Student: The target is a DUF4258 domain-containing protein, and the binder is a nanobody, numbered sequentially along its chain.

Target: MRNEKITYRLHSVKRMFERKISAEEVRYVLETGEAIEEYPDDTPYPSRLILGCYKGRIIHIVAANNRLDEEIIVITVYEPDPSEWDQECKKRIR

Starting nanobody: QVQLVESGGGLVQAGGSLRLSCTASGYPVSVSLMAWYRQAPGKERELVAAILSSGSTRYADSVKGRFTISRDNTKNTVSLQMDSLKPEDTAVYYCNAFIEDSRRGTATEFWGQGTQVTVSS

Computed backbone of the complex, before any changes:
């Protein structure tokens, strides 16, 4: 069982509401997904872009890890745009 | 230390009504998004209705026109009025809330323990 709490930036909650992405989908991706980009210089905490798939739905989550308080902060949640990502949604298309 | 407490479930005949209630208990809290989910036996949990602090609402297609979500911010309570109930509405209903920390610009997700709704034909 994961002991880390999951905290959401408020705009991510609104985006989840607008895009019909559930908290269960977010938790699944955070637990099982693959970090495809790292942002070690992000403040106040380093963050990562996580790719996951929930019931055929591909989801990207940008999340920061606040190791001091054992907290994962969901910064944004979206379905990747296929015009901006490769066929596996793992690399940006120039 | 926040807890979500559901009430109002029970057994009702098809065509009847129930009102579910969910209260966020603990210290005074601000709630960004409150929602009701349900899970029927052998099925996955699904969103039923959601309401933002702004009052914007969203409903599952299967309940539109029959269910009404509302909130009382002074009591940190969300309610789901369920009219014209059908046997297909039988499920455990779960309250879900995002509790704000305004200092950080964040919210934390909480779930209730669930309340059974049974609609007999």
């Amino acid at each position: 069982m994961r002991n880390e709490k999951i905290t959401y930036r408020l705009h991510s909650v609104k985006r989840m509401f607008e895009r019909k992405i559930s908290a269960e989908e977010v938790r699944y991706v955070l637990e099982t997904g693959e970090a495809i980009e790292e942002y070690p210089d992000d403040t106040p905490y380093p963050s990562r872009l996580i790719l996951g798939c929930y019931k055929g739905r591909i989801i990207h989550i940008v999340a920061a890890n606040n190791r001091l308080d054992e907290e994962i902060i969901v910064i944004t949640v979206y379905e990747p745009d296929p015009s901006e990502w490769d066929q596996e949604c793992k690399k940006r298309i120039r | 230390q926040v807890q979500l407490v559901e009430s109002g479930g029970g057994l009702v005949q098809a065509g009847g009504s129930l009102r579910l209630s969910c209260t966020a208990s603990g210290y005074p809290v601000s709630v960004s998004l409150m929602a009701w989910y349900r899970q029927a036996p052998g099925k996955e949990r699904e969103l039923v209705a959601a309401i933002l602090s702004s009052g914007s609402t969203r409903y599952a297609d299967s309940v539109k026109g029959r269910f009404t979500i509302s909130r009382d911010n002074t009591k940190n309570t969300v309610s789901l009025q369920m009219d014209s109930l059908k046997p297909e509405d039988t499920a455990v209903y779960y309250c879900n809330a995002f509790i704000e920390d305004s200092r950080r610009g964040t919210a934390t997700e909480f779930w209730g323990q669930g309340t059974q709704v049974t609609v007999s034909s």

Tutor: All structures and binding changes here are a computational model's predictions, not measurements.

Student: Is the Arg58Asp variant predicted to bind worse than the starting design?

Tutor: No, about equally. In CDR2, Arg58 rests against the target's Phe17 and Lys20, hydrogen bonding to the Phe17 backbone but bringing two positive charges together. Aspartate forms a salt bridge with Lys20 and loses the hydrogen bond, so the effects may cancel. The starting design remains the parent.

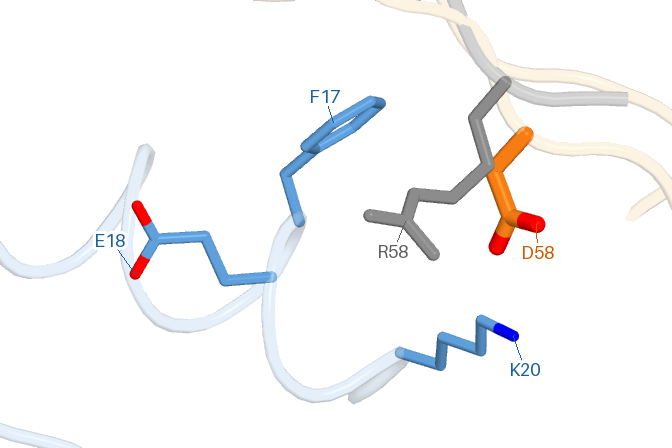
Arg58Asp, with the old side chain gray, the new one orange, and the target's Phe17, Glu18 and Lys20 blue. The close-ups each come from a single predicted structure, whose polar contacts are dashed; the text goes by what most predictions agree on, which may be fewer bonds.

Student: Ala107Ile + Glu109Phe: keep or toss, going by predicted binding?

Tutor: Toss; it worsens greatly. In the parent's CDR3, Ala107 pairs backbone to backbone with the target's Tyr8, while Glu109 touches the target's Ala23 and forms a salt bridge with its Arg27. The variant cannot be placed reliably. Phenylalanine cannot supply that bridge, but either replacement could be responsible.

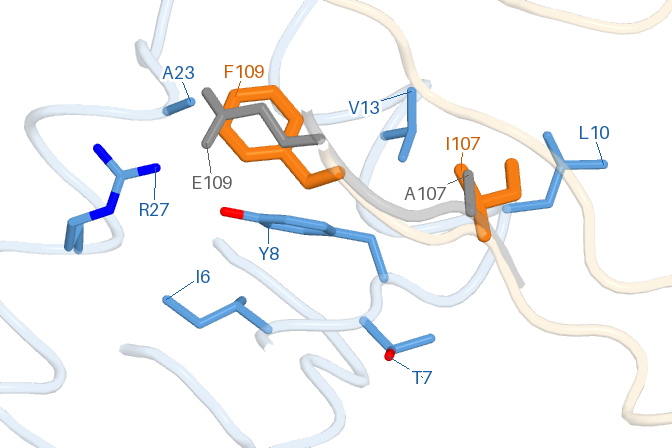
Ala107Ile + Glu109Phe, with target residues including Tyr8, Ala23 and Arg27.

Student: How would Gly105Ala + Ala107Val change the modelled interaction?

Tutor: It would weaken it severely. Both CDR3 positions keep their backbone hydrogen bonds, to the target's Leu10 and Tyr8 respectively, and valine adds contact with its Tyr8, Leu10 and Val13. However, framework Arg45 loses its packing against the target's Glu24 and approaches the like-charged Arg27. Extra bulk may shift the whole binder, so the parent stays.

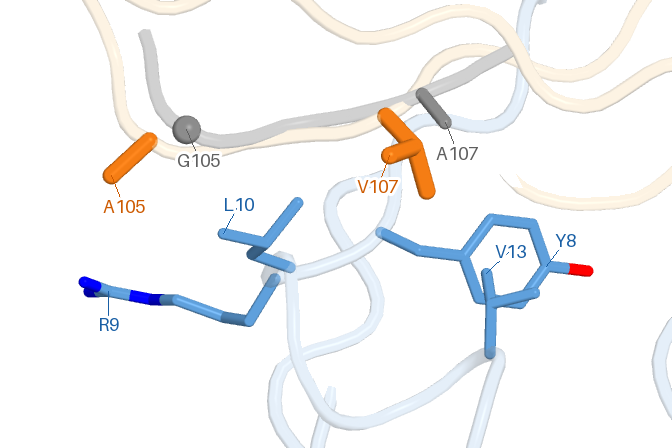
Gly105Ala + Ala107Val, with the target's Tyr8, Arg9, Leu10 and Val13.

Student: True or false: compared with the parent, Thr57Val + Phe98Thr changes predicted binding very little.

Tutor: False; it deteriorates sharply, and no dependable complex emerges. Thr57 in CDR2 only grazes the target's Phe17, whereas Phe98 in CDR3 covers its Tyr8, Val13 and Met16. Trading that ring for a small polar side chain is the likelier cause, though the pair leaves it unproven.

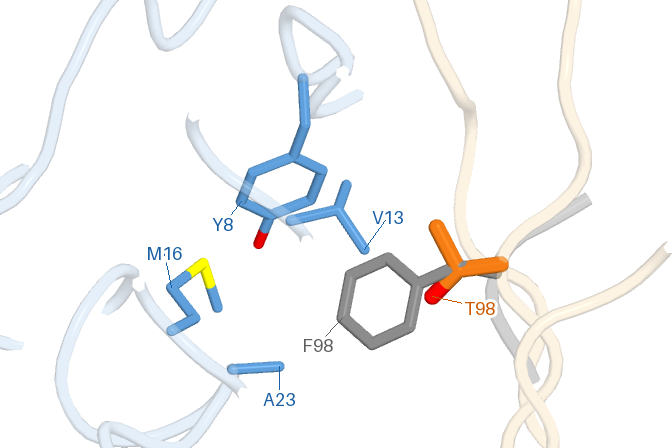
Phe98Thr, with the target's Tyr8, Val13, Met16 and Ala23.

Student: In deciding what to keep, should we expect Glu109Phe alone to bind worse than the parent?

Tutor: Yes, far worse. This replacement is enough to leave the binding arrangement uncertain. It removes the charge that pairs with the target's Arg27 and puts a bulky ring near its Ala23, and either could matter. It also means the earlier pair tells us little about Ala107Ile.

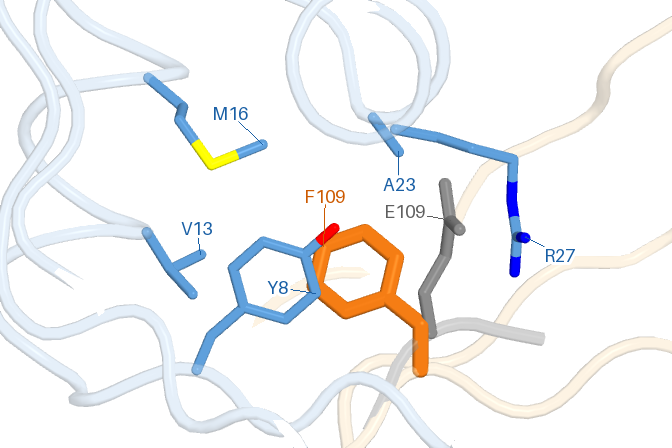
Glu109Phe, with target residues including Tyr8, Ala23 and Arg27.

Student: Is the Arg58Asn variant going to bind worse in the model?

Tutor: No, better. Asparagine keeps the hydrogen bond to the target's Phe17 backbone and the contacts with Phe17 and Lys20, without placing a positive charge beside that lysine. Its neutral amide can donate a hydrogen bond, which aspartate cannot, and that may explain their different results. This variant becomes the parent.

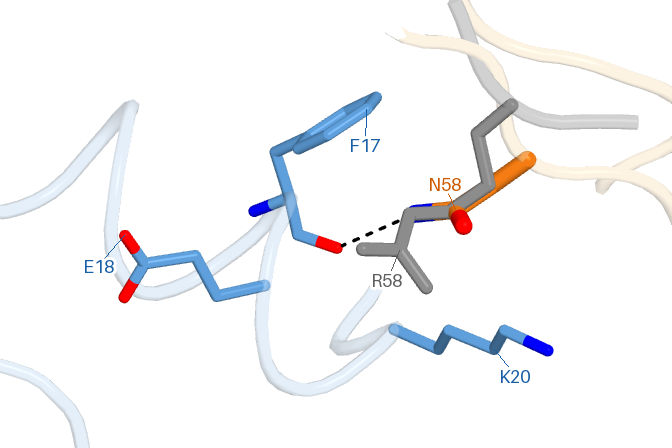
Arg58Asn, with the target's Phe17, Glu18 and Lys20.

Student: Asn58Trp + Asn96Trp: keep or toss, on expected binding?

Tutor: Toss; it falls steeply, with no trustworthy placement on the target. Asn58 loses the amide that bonds to the target's Phe17 backbone, and Asn96, at the base of CDR3, only skims the target's Ala23. Two large rings may be more than these sites can hold.

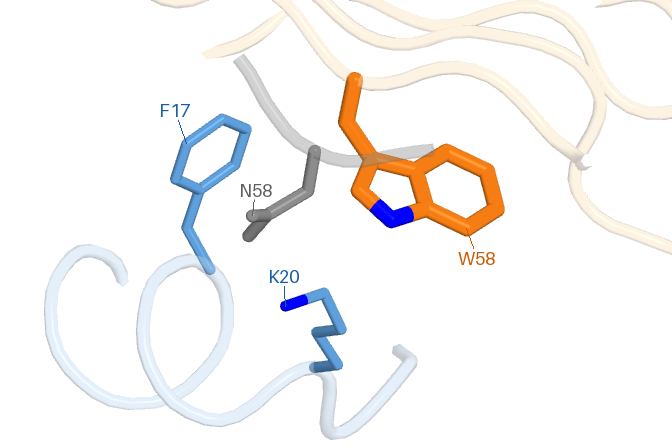
Asn58Trp, with the target's Phe17 and Lys20.

Student: What would Ile51Leu + Leu52Arg do to the predicted interaction?

Tutor: It would weaken it, so the parent stays. In CDR2, position 51 loses a faint contact with the target's Phe17. Leu52 lies against that ring, and arginine still does, but it also reaches the target's Lys14. A positive side chain plausibly suits an aromatic patch bordered by lysine less well than leucine does.

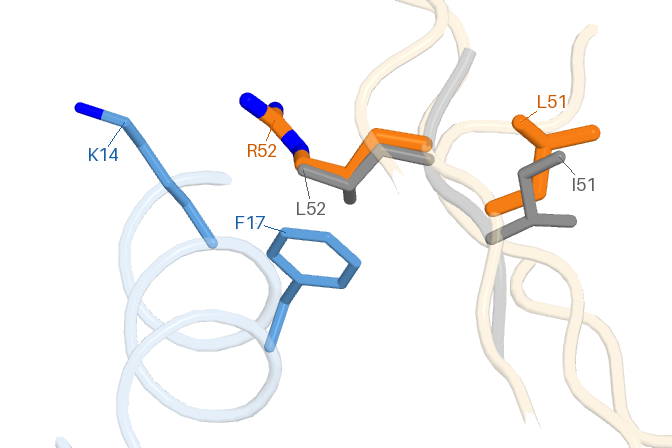
Ile51Leu + Leu52Arg, with the target's Lys14 and Phe17.

Student: True or false: Ser32Asp + Ser56Asp leaves computed binding close to the parent's.

Tutor: True. Position 32 in CDR1 just brushes the target's Val13 with either side chain, and position 56 in CDR2 keeps its contact with the target's Phe17. Neither new charge finds a salt bridge, and the parent is unchanged.

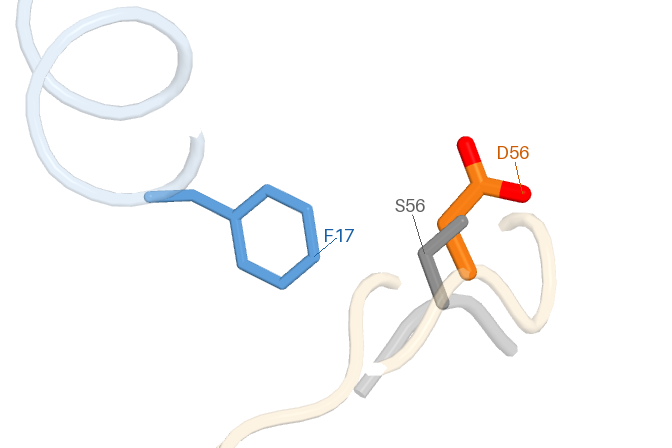
Ser56Asp, with the target's Phe17.

Student: Before choosing, should we expect Phe98Ile + Thr106Ser to bind worse than the parent?

Tutor: Yes, much worse. Isoleucine still meets the target's Tyr8 and Val13. But Thr106 lies along the target's Thr7, Tyr8 and Arg9, where serine makes only light contact, and the binder's Gly105 loses its backbone bond to the target's Leu10. The binder's Glu109 gains a hydrogen bond to Tyr8, apparently too little compensation. The smaller side chains may let CDR3 slip.

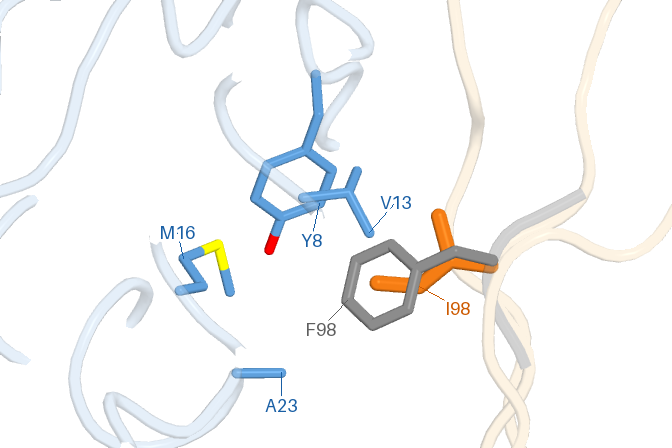
Phe98Ile, with the target's Tyr8, Val13, Met16 and Ala23.

Student: Is the Asn58Met + Arg104Val variant predicted to bind worse?

Tutor: Yes, far worse. Methionine retains contact with the target's Phe17 and Lys20 but gives up the hydrogen bond. In CDR3, valine loses Arg104's salt bridge to the target's Glu71, though it also removes a like charge near the target's Lys5. Either lost polar link could account for the drop.

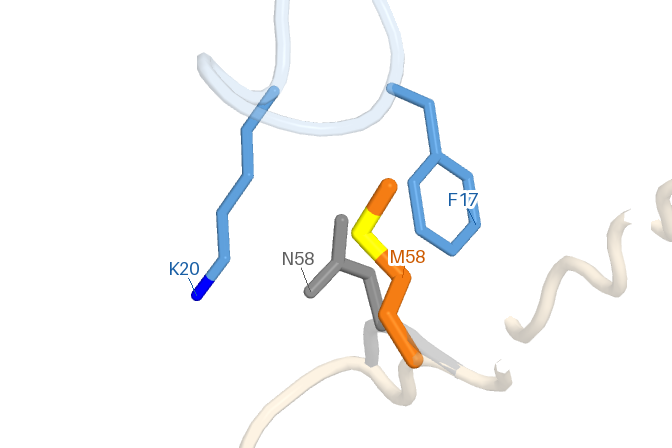
Asn58Met, with the target's Phe17 and Lys20.

Student: Tyr59Asn: keep or toss, by the binding prediction?

Tutor: Either; binding is about the same, so the parent stays. Tyr59 in CDR2 hardly reaches the target's Lys20. With asparagine, the binder's backbone hydrogen bonds to that lysine, and its Arg104 no longer sits near the target's Lys5. These favorable-looking changes bring no clear gain.

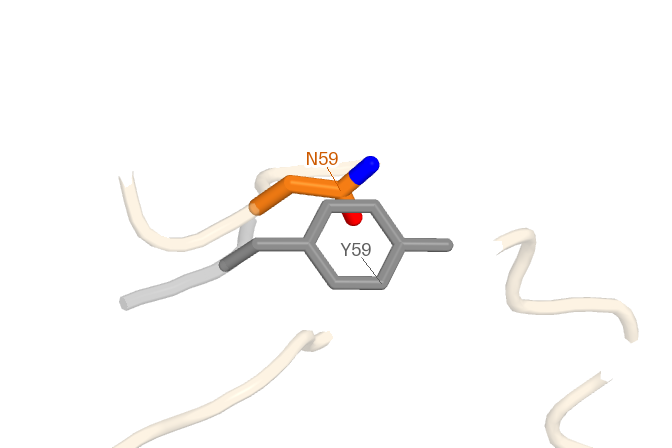
Tyr59Asn, with no target residue near enough to be drawn.

Student: How would Ser32Leu + Asn58Arg alter the modelled interaction?

Tutor: It likely wouldn't, and the parent stands. Leucine settles against the target's Leu10 and Val13, while the binder's Glu100 loses contact with Leu10. Arginine touches the target's Phe17 and Lys20, this time without the hydrogen bond. Since asparagine outperformed arginine earlier, the leucine may be offsetting a loss.

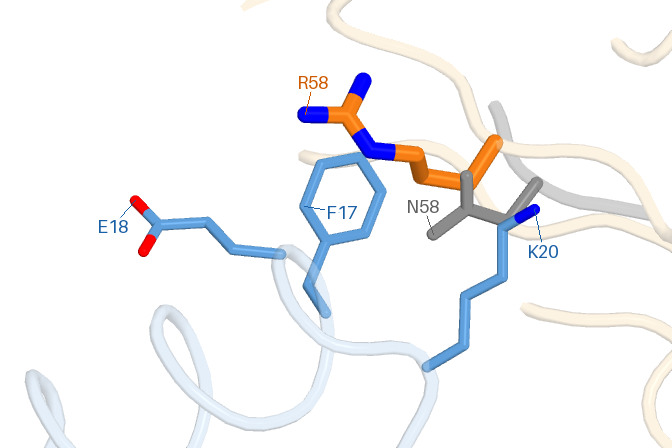
Asn58Arg, with the target's Phe17, Glu18 and Lys20.

Student: True or false: Thr108Ile makes little difference to predicted binding.

Tutor: True. This CDR3 side chain swaps contact with the target's Lys5 for its Thr7, and the binder's Phe98 picks up the target's Met16. Both threonine and isoleucine are beta-branched and suit an extended backbone, which may explain the tolerance. Thr108 stays.

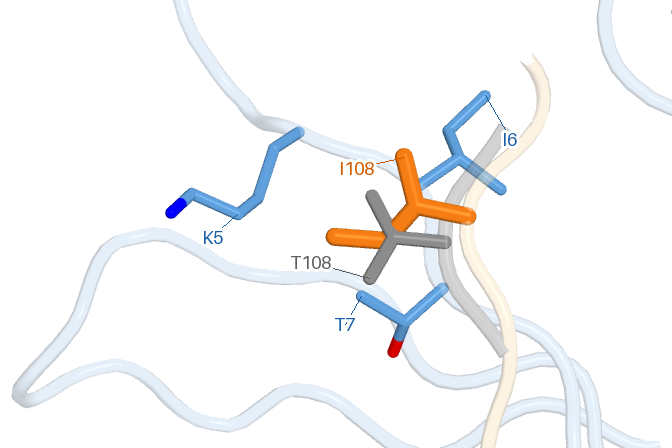
Thr108Ile, with the target's Lys5, Ile6 and Thr7.

Student: For our selection, is Leu33Trp + Glu109Trp expected to bind worse than the parent?

Tutor: Yes, by a wide margin. Leu33 in CDR1 touches the target's Val13 and Phe17, and tryptophan adds its Met16. Glu109 only lightly meets the target's Ile6, Tyr8, Ala23 and Arg27 in this parent, while Trp109 leans on Ala23. The added packing doesn't explain the loss, but the Glu109Phe result makes a ring at 109 suspect.

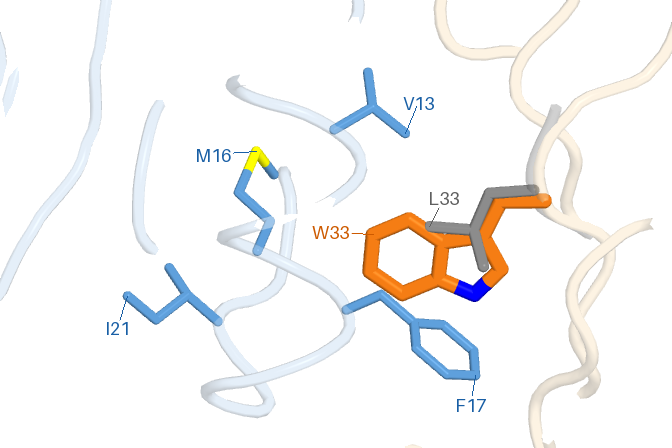
Leu33Trp, with the target's Val13, Met16, Phe17 and Ile21.

Student: Will the Phe98Tyr + Ile99Leu variant bind worse, according to the model?

Tutor: No, better, and it becomes the parent. Tyrosine keeps a ring against the target's Tyr8 and Val13, while position 99 has no lasting target contact either way. Elsewhere, the binder's Tyr37 gains contact with the target's Ala23, and its Thr108 and Glu109 hydrogen bond to the target's Thr7 and Tyr8, respectively. CDR3 may seat better, but neither replacement can take sole credit.

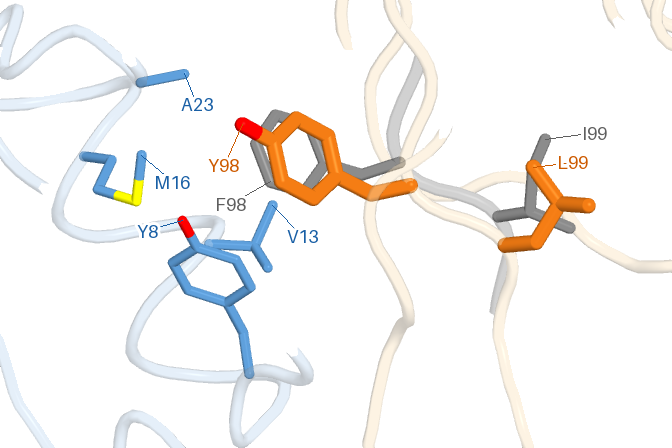
Phe98Tyr + Ile99Leu, with the target's Tyr8, Val13, Met16 and Ala23.

Student: Tyr59Val + Glu109Lys: keep or toss, for computed binding?

Tutor: Toss; it worsens greatly, and the model finds no convincing complex. Tyr59 is only marginally in contact with the target's Lys20, but Glu109 now pairs with the target's Ile6 backbone and hydrogen bonds to its Tyr8. Reversing that charge near the target's Arg27 is the more plausible cause.

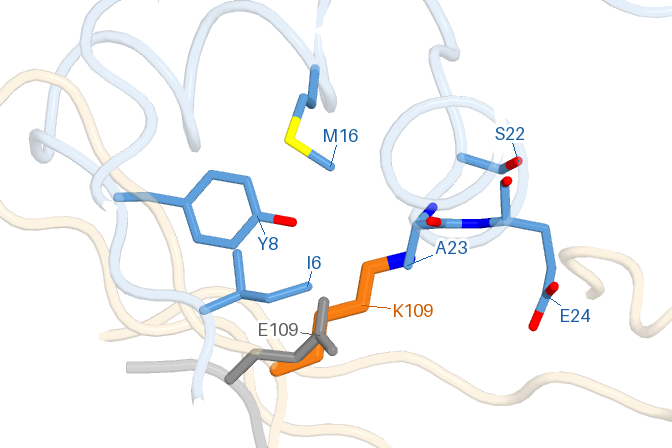
Glu109Lys, laid onto the parent's pose, with target residues including Ile6, Tyr8, Ala23 and Glu24.

Student: How would Leu99Val + Gly105Asp change the predicted interaction?

Tutor: It would strengthen it, so both replacements carry forward. Position 99 still makes no consistent target contact, and Asp105 keeps glycine's backbone bond to the target's Leu10. The contacts don't explain the gain. A better CDR3 shape or attraction to the target's nearby Arg9 is possible, but speculative.

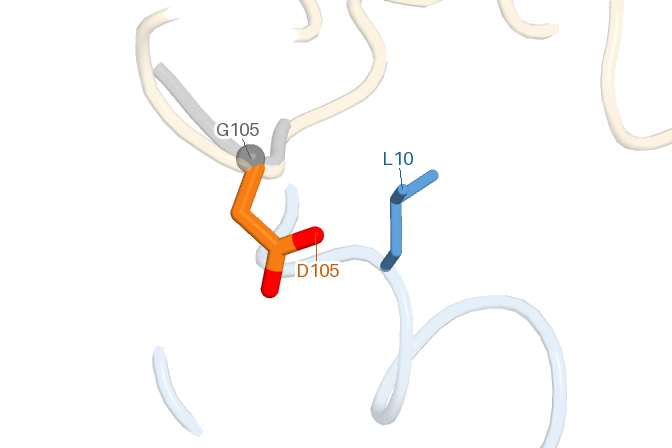
Gly105Asp, with the target's Leu10.

Student: True or false: relative to the parent, Pro28Gly + Ser32Asp hardly changes expected binding.

Tutor: True, so neither is kept. In CDR1, position 28 has no persistent target contact before or after, and position 32 gives up only a glancing touch on the target's Leu10 and Val13. Both seem peripheral.

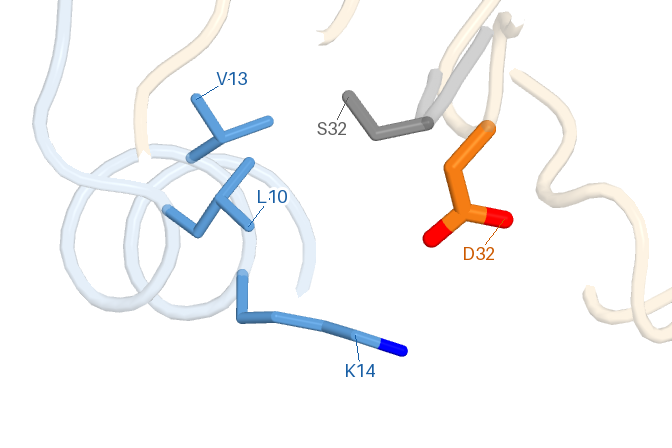
Ser32Asp, with the target's Leu10, Val13 and Lys14.

Student: Which design comes out best overall?

Tutor: The one carrying Arg58Asn + Phe98Tyr + Ile99Val + Gly105Asp. It is predicted to bind far better than the starting nanobody, with a confidently modelled interface.

Final nanobody: QVQLVESGGGLVQAGGSLRLSCTASGYPVSVSLMAWYRQAPGKERELVAAILSSGSTNYADSVKGRFTISRDNTKNTVSLQMDSLKPEDTAVYYCNAYVEDSRRDTATEFWGQGTQVTVSS

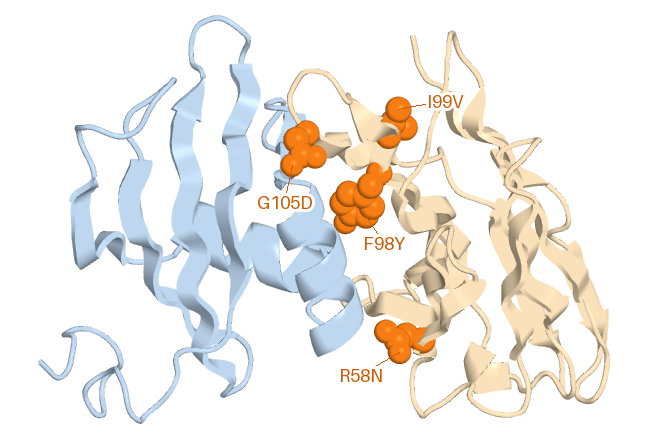
The whole final complex, with the target pale blue, the binder pale orange, and side chains that differ from the start as orange spheres.

Student: What does this target want from a binder?

Tutor: The predictions favor a CDR3 that runs along the target's strand, with binder positions 105, 107 and 109 making backbone bonds to its Leu10, Tyr8 and Ile6. The best design has aspartate at 105, threonine at 106 and a small alanine at 107. It also has an aromatic ring at 98 against the target's Tyr8 and Val13, with valine next door at 99.

Around the target's Phe17, they favor leucines at binder positions 33 and 52, and a neutral hydrogen bond donor, asparagine, at 58. Complementary charges complete the interface: the binder's Glu109, Arg104, Glu44 and Arg45 pair with the target's Arg27, Glu71, Lys55 and Glu24, respectively, though the last two pairs are untested.

The clearest thing to avoid is losing Glu109, since every variant replacing it with a ring or a positive charge is predicted to bind far worse. Paired replacements also argue, less directly, against enlarging 107, shrinking 98 or 106, removing Arg104, putting arginine at 52, and adding tryptophans. More contact alone does not reliably improve predicted binding.